# Side-chain swaps in a minibinder against a ricin B lectin domain

The target is a ricin B lectin domain-containing protein from *Rhizoctonia solani*: MSSSPTLPEGVYRIYDGRGRWLSQSGVKPGTGAGTQLVLLTEEEGTDAGFNWSLGYDNSHSGYTLQNEATGLYASFEGDATEHAHLGAHSTPRHYDLVPVGARGLKVILKGSKLRLDASPCIMYPPMIELSTDTNAKSSEAAINWEFQLQHT

The starting minibinder has 93 residues: MSEELDKELLEVVKELSESVIKYVKPTGGMSEFMKKLYPLAEKFNETDDEEEKRKIMLEVIKLFVDSPDYEPNLSGKGLEIMKKMKKWLEENQ

Structure prediction before any mutation:
């Protein structure tokens, strides 16, 4: 039994530490899903976009993030490469949650060194990518995600 | 149309195109928006012809104006840039 960093399954908002939350873009109650994962402020987003069901998949030994409103996973198509952009997809990808300091977690693509982070591409809202770059001078400071339990 | 606005937006498109080519890998996942933007950025970076660059700038600006969930974020000025893109588009259609 893990004594720490393991999070219980449940619905979380996933905070970047800088005023934005991981969101599926374009999500509205009763409409189709967006395909993009982005960082939005509370005023820019909605609960439908912000609420992620954290699950653990025993067959892959990894966590999944499934948008509660759409049923789509934080995932991507194609090869797991640096700068691949995350979207909302029906096929999950699996992650390790790795503690950093007292409150933060890195979200690492299972089997890789690639983490979820904000793309350094000059776009707004910030898009989510697979990243190896932790240098604050080359992009926004690397995110230490805070999982904020909403409900179980 | 203001020569200052034209020059400013051309610089925005130049910096955006360079950023896209540097930080978006087409062999990995791309959003639907990026699938439209990436070829424009590629062409912008590859052409020397000023007239062609302006045609590409028009298409980039149209793409952003038609996709209001996204903005170029040059130095945190995304909303200001979007307002300028809308103004430029009105003056150059």

The site consists mostly of target loops. One, from P120 to M127, offers hydrophobic side chains and exposed backbone. Binder L16 and S19 meet its I122, while binder F33, F64 and Y70 gather around its M123. Target Q36, E77, H83 and H85 form a more polar surface.

All structures and changes in binding described here are predicted, not measured. Each design is compared with the template, the best design so far, which is initially the starting sequence.

## S19M

S19M, in helix 1, is predicted to diminish binding sharply. In the template, serine lies against target I122 and hydrogen-bonds to its backbone. Methionine is longer and lacks the hydroxyl, which may explain why no reliable complex emerges.

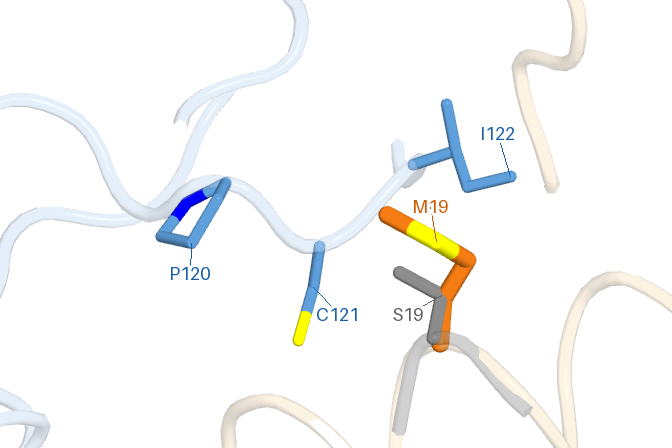
S19M near target P120, C121 and I122, with the old side chain gray, the new one orange and the target's residues blue. These views use one predicted model apiece and draw its polar contacts as dashes; only those that persist from model to model count as bonds in the text.

## E71P

The loop swap E71P is predicted to diminish binding. Binder E71 rests against target Y124 and shares a backbone hydrogen bond with it, whereas proline contacts target P125 instead. Proline has no amide hydrogen and restricts the backbone, so it probably suits this pairing poorly.

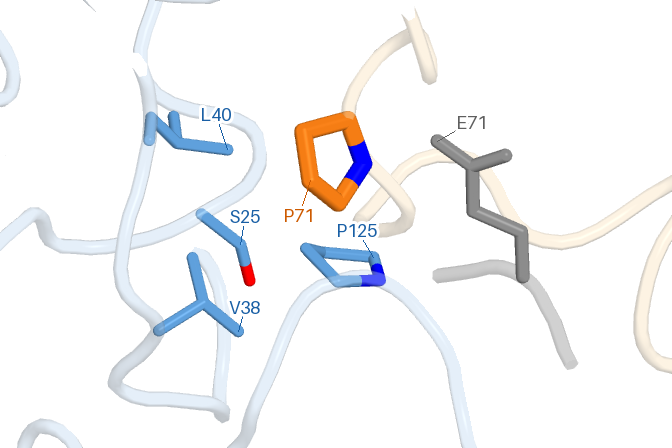
E71P near target S25, V38, L40 and P125, with the old binder overlaid on the new pose.

## S19R

A large loss of binding is predicted for S19R. Serine's hydrogen bond to target I122 gives way to an uncertain placement of the whole binder. Arginine can donate hydrogen bonds yet fares like methionine, suggesting that size matters here.

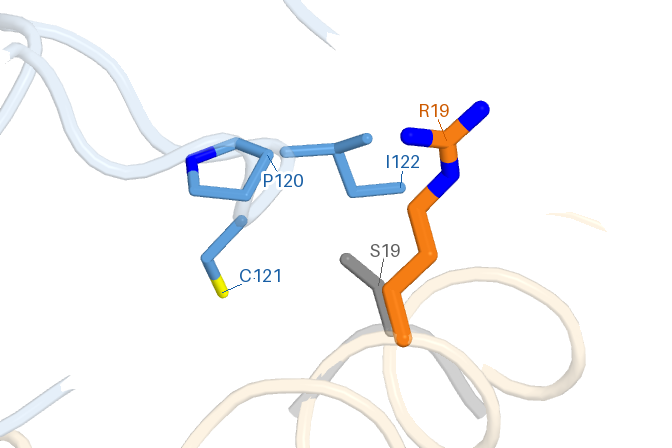
S19R overlaid on the template's pose, near target P120, C121 and I122.

## G28L

G28L is predicted to diminish binding greatly. This loop glycine only grazes target E77, D79, T81 and A84, but with leucine the binder finds no convincing pose. The loop may need glycine's small size or its unusual backbone angles.

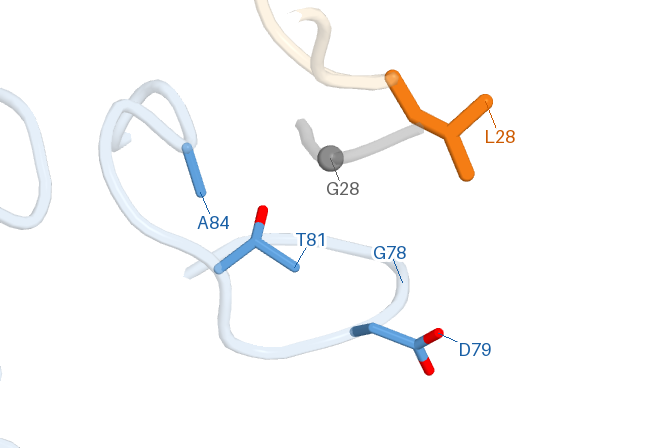
G28L beside target G78, D79, T81 and A84.

## Y70F/N73L

Together, the loop swaps Y70F/N73L are predicted to diminish binding severely. Binder Y70 contacts target Q36 and M123, while binder N73 pairs with the backbone of target I122 and touches M123 and Y124. Both swaps remove polar groups, but the resulting complex is too uncertain to interpret, and neither can be blamed alone.

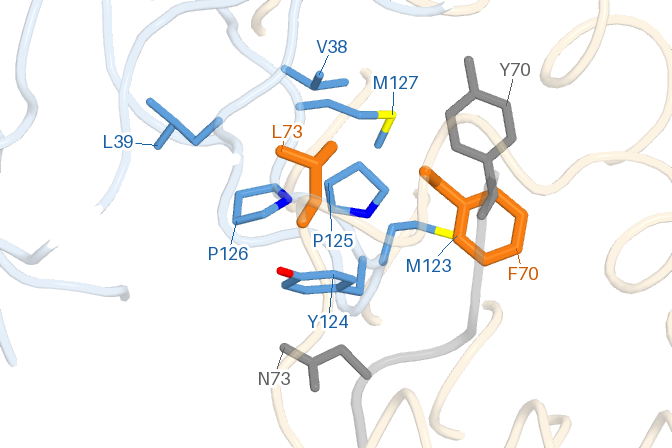
Y70F/N73L overlaid on the template's pose, near target V38, M123, Y124 and P125.

## N73D

N73D is predicted to boost binding, and this design becomes the template. Aspartate keeps the backbone bond to target I122 and the packing against M123 and Y124. Elsewhere, binder L16 gains contact with target M123, and binder Y70 gains a hydrogen bond to target S25. A charged side chain of nearly the same shape may let the loop settle more favorably.

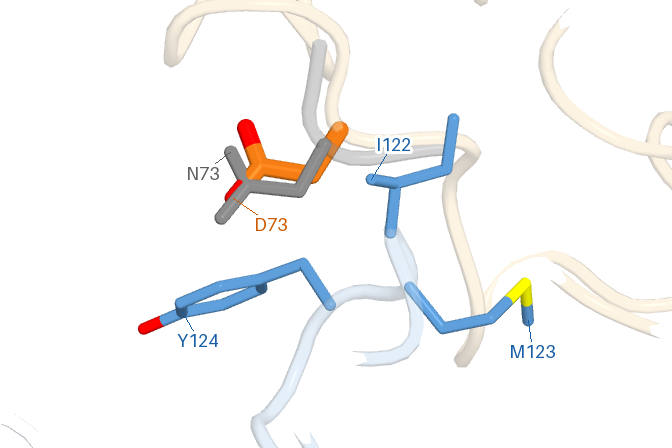
N73D beside target I122, M123 and Y124.

## S31D/Y70V

Predicted binding falls steeply with S31D/Y70V. In the template, binder loop residue S31 hydrogen-bonds to target Q36, while binder Y70 bonds to target S25 and touches M123. The design has no dependable pose. The added charge, valine's short reach or both could be responsible.

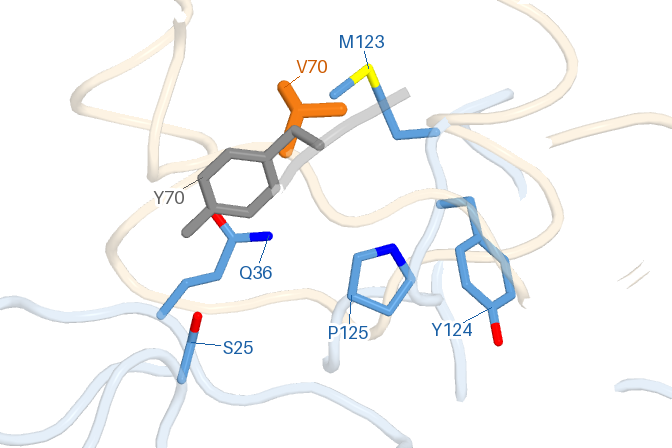
Y70V overlaid on the template's pose, near target S25, Q36 and M123.

## E18K/E71Q

The pair E18K/E71Q is predicted to boost binding, and both swaps join N73D in the template. Position 18, in helix 1, has no lasting target contact before or after. Binder Q71 retains the backbone bond and packing with target Y124 that proline loses, although binder Y70 no longer rests on target M123. The contacts do not explain the gain. Reduced negative charge may help, but the swaps' contributions cannot be separated.

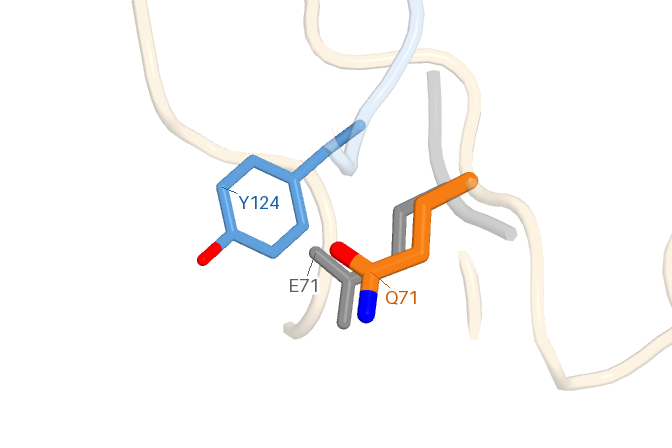
E71Q beside target Y124.

## S75A

S75A is predicted to diminish binding markedly. Neither side chain at this loop position holds a target contact, yet the pose shifts. Binder L16 leaves target I122, and binder T27 and G29 lose backbone bonds to target D79 and E77. The effect appears indirect, perhaps because the serine hydroxyl helps shape its own loop.

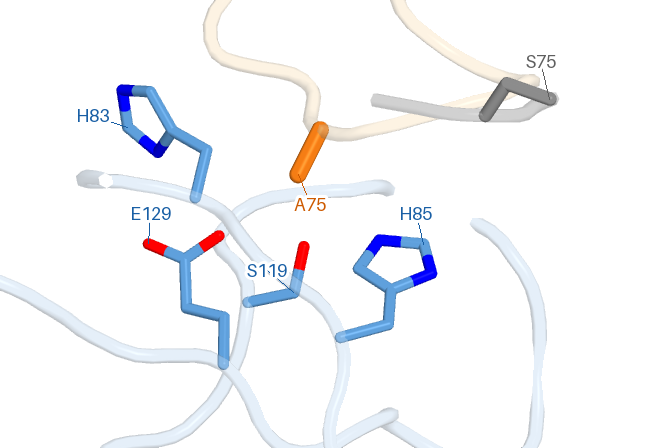
S75A with target H83, H85, S119 and E129, the old binder overlaid on the new pose.

## V20W

With V20W, binding is predicted to diminish greatly. Valine, in helix 1, only brushes target C121, and the tryptophan design cannot be placed with confidence. Light contact need not mean spare room, and the large indole probably crowds this spot.

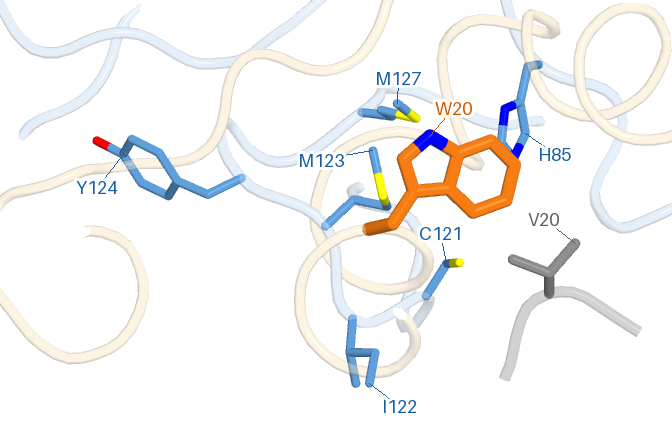
V20W overlaid on the template's pose, near target H85, C121, M123 and M127.

## S67H

S67H leaves predicted binding essentially unchanged and is not kept. Neither residue at this loop position engages the target steadily. Binder D73 loses contact with target M123, and the backbone bonds from binder T27 and G29 to target D79 and E77 disappear. Losing those same bonds is therefore unlikely to explain S75A by itself.

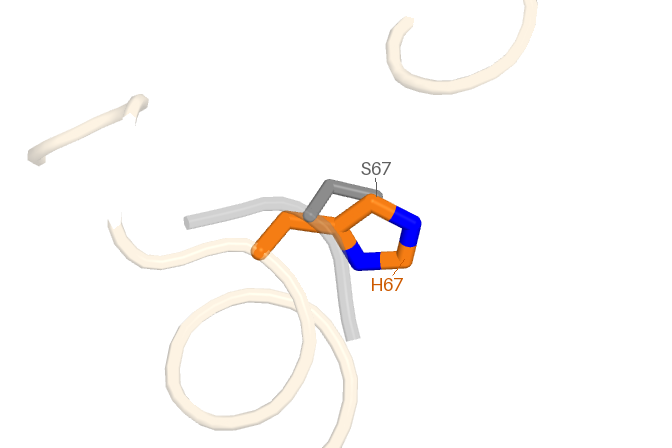
S67H, with no target residue near enough to draw.

## M34E/K35R

M34E/K35R, in helix 2, is predicted to diminish binding. Binder M34 lies against target M127, whereas glutamate hydrogen-bonds to target Q36 and H85 and rests on H85. Binder R35 adds a salt bridge to target E77 where lysine has no stable contact, but binder F64 loses target M123. The new polar bonds may not repay the lost hydrophobic packing and the cost of taking charges out of water, though neither swap is tested alone.

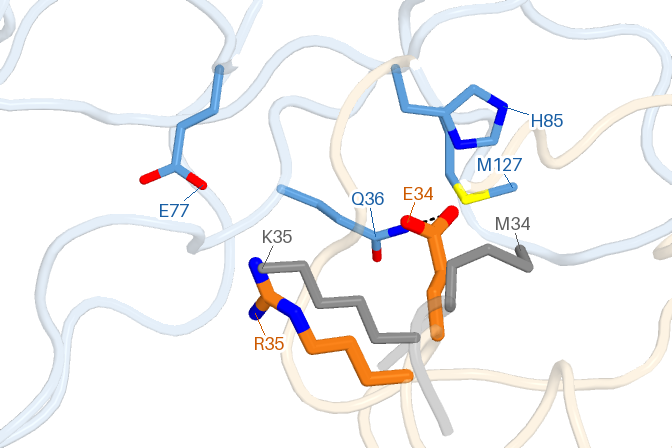
M34E/K35R with target Q36, E77, H85 and M127.

## G29S/F33I

A steep drop in binding is predicted for G29S/F33I. Binder loop residue G29 makes backbone bonds to target E77 and H85, and binder F33, in helix 2, presses against target M123. No credible pose remains after the swaps. Serine could strain the loop, isoleucine could fit less well than the aromatic ring, or both.

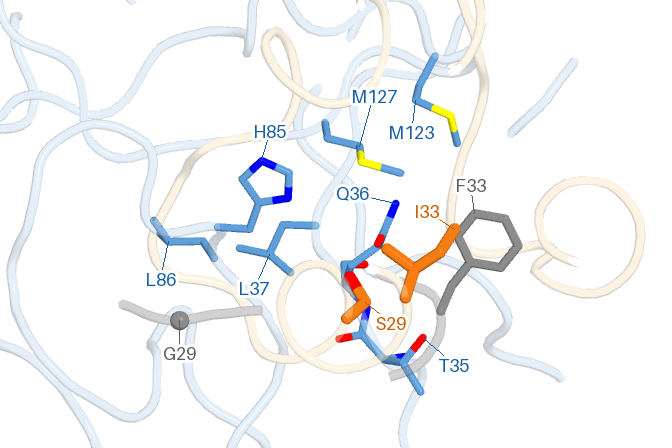
G29S/F33I overlaid on the template's pose, near target Q36, H85, M123 and M127.

## P39E

P39E is predicted to boost binding and enters the template. Neither residue makes a persistent target contact, but removing proline from helix 2 may regularize the helix and adjust its neighbors. Binder V24 and L37 now reach target H85 and M123, respectively, and binder K25 gains a backbone bond to target H83. Meanwhile, binder T27 gives up its backbone bond to target D79, and binder G29 those to target E77 and H85.

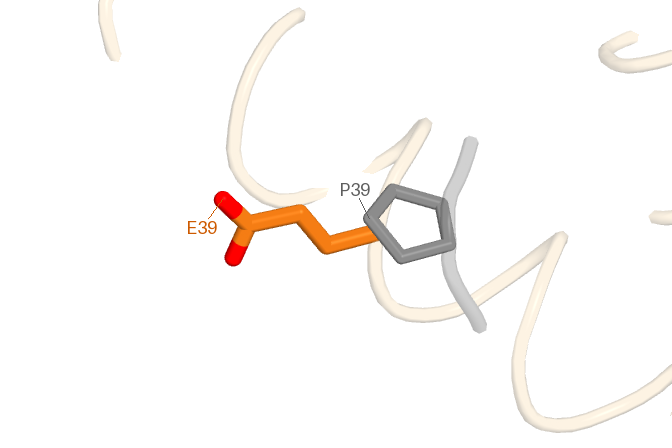
P39E, with no target residue close enough to show.

## S31D

On its own, S31D is predicted to diminish binding sharply. Serine sits against target Q36, whereas the aspartate design has no trustworthy pose, suggesting that extra bulk or charge is unwelcome. This swap could thus account for the S31D/Y70V result, although the template differs and Y70V alone remains untested.

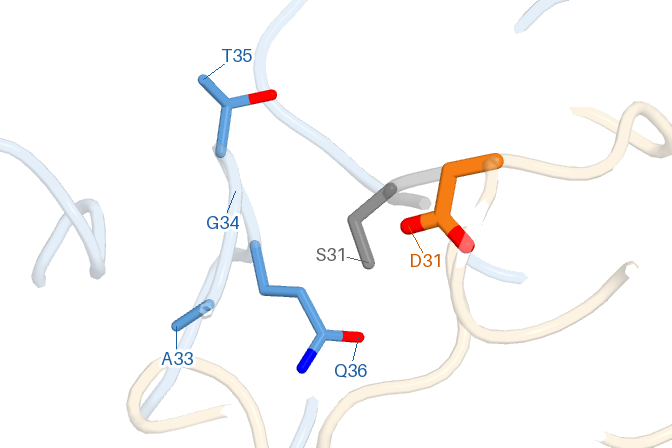
S31D overlaid on the template's pose, near target A33, G34, T35 and Q36.

## Y23H/F33S

Y23H/F33S is predicted to diminish binding greatly. In helix 1, histidine keeps tyrosine's contacts with target P120 and C121 but loses H83. Serine at binder position 33 no longer reaches target M123. Binder S31 also leaves target Q36, and binder Y70 loses its bond to target S25. Both designs that replace F33 fare poorly, which hints that its ring matters, but each carries a second swap.

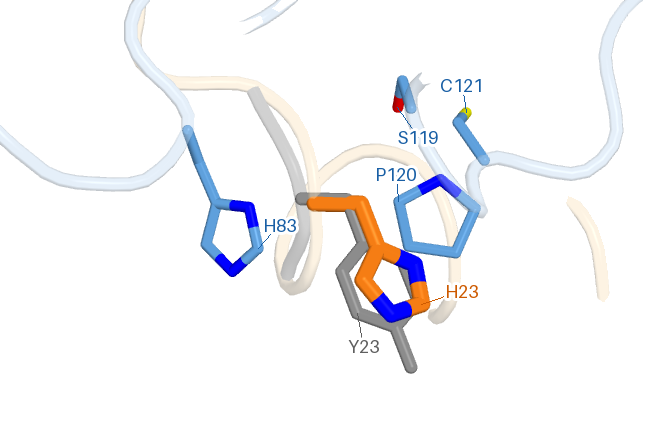
Y23H beside target H83, S119, P120 and C121.

## E18K/P39E/E71Q/N73D

The best design carries E18K/P39E/E71Q/N73D and is predicted to bind far better than the start, with a confidently modelled interface: MSEELDKELLEVVKELSKSVIKYVKPTGGMSEFMKKLYELAEKFNETDDEEEKRKIMLEVIKLFVDSPDYQPDLSGKGLEIMKKMKKWLEENQ

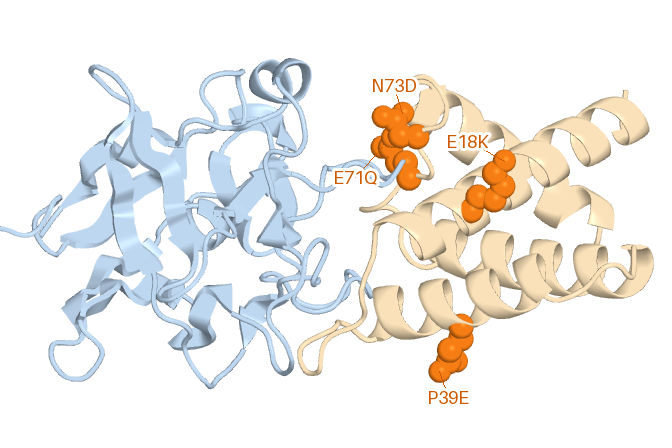
The final complex, with the target pale blue, the binder pale orange and the E18K/P39E/E71Q/N73D side chains as orange spheres.

## What the target asks of a binder

The predictions favor a hydrophobic cradle for target M123, built from binder L16, F33, L37 and F64. Beside it, binder M34 covers target H85 and M127, and the aromatic binder Y23 spans target H83, P120 and C121.

Backbone hydrogen bonds flank this packing. Binder K25 pairs with target H83 and H85, binder G28 with target E77, and binder Q71 and D73 with target Y124 and I122. The favored side chains are small serines at binder positions 19 and 31, aspartate at 73, and a tyrosine at 70 that can bond to target S25. Away from direct contact, the predictions prefer serine at 75 and glutamate over proline at 39, and they favor K18 together with Q71.

They argue against bulk at binder positions 19, 20 and 28, aspartate at 31 and proline at 71, and more tentatively against trading the hydrophobic side chains at 33 and 34 for polar ones.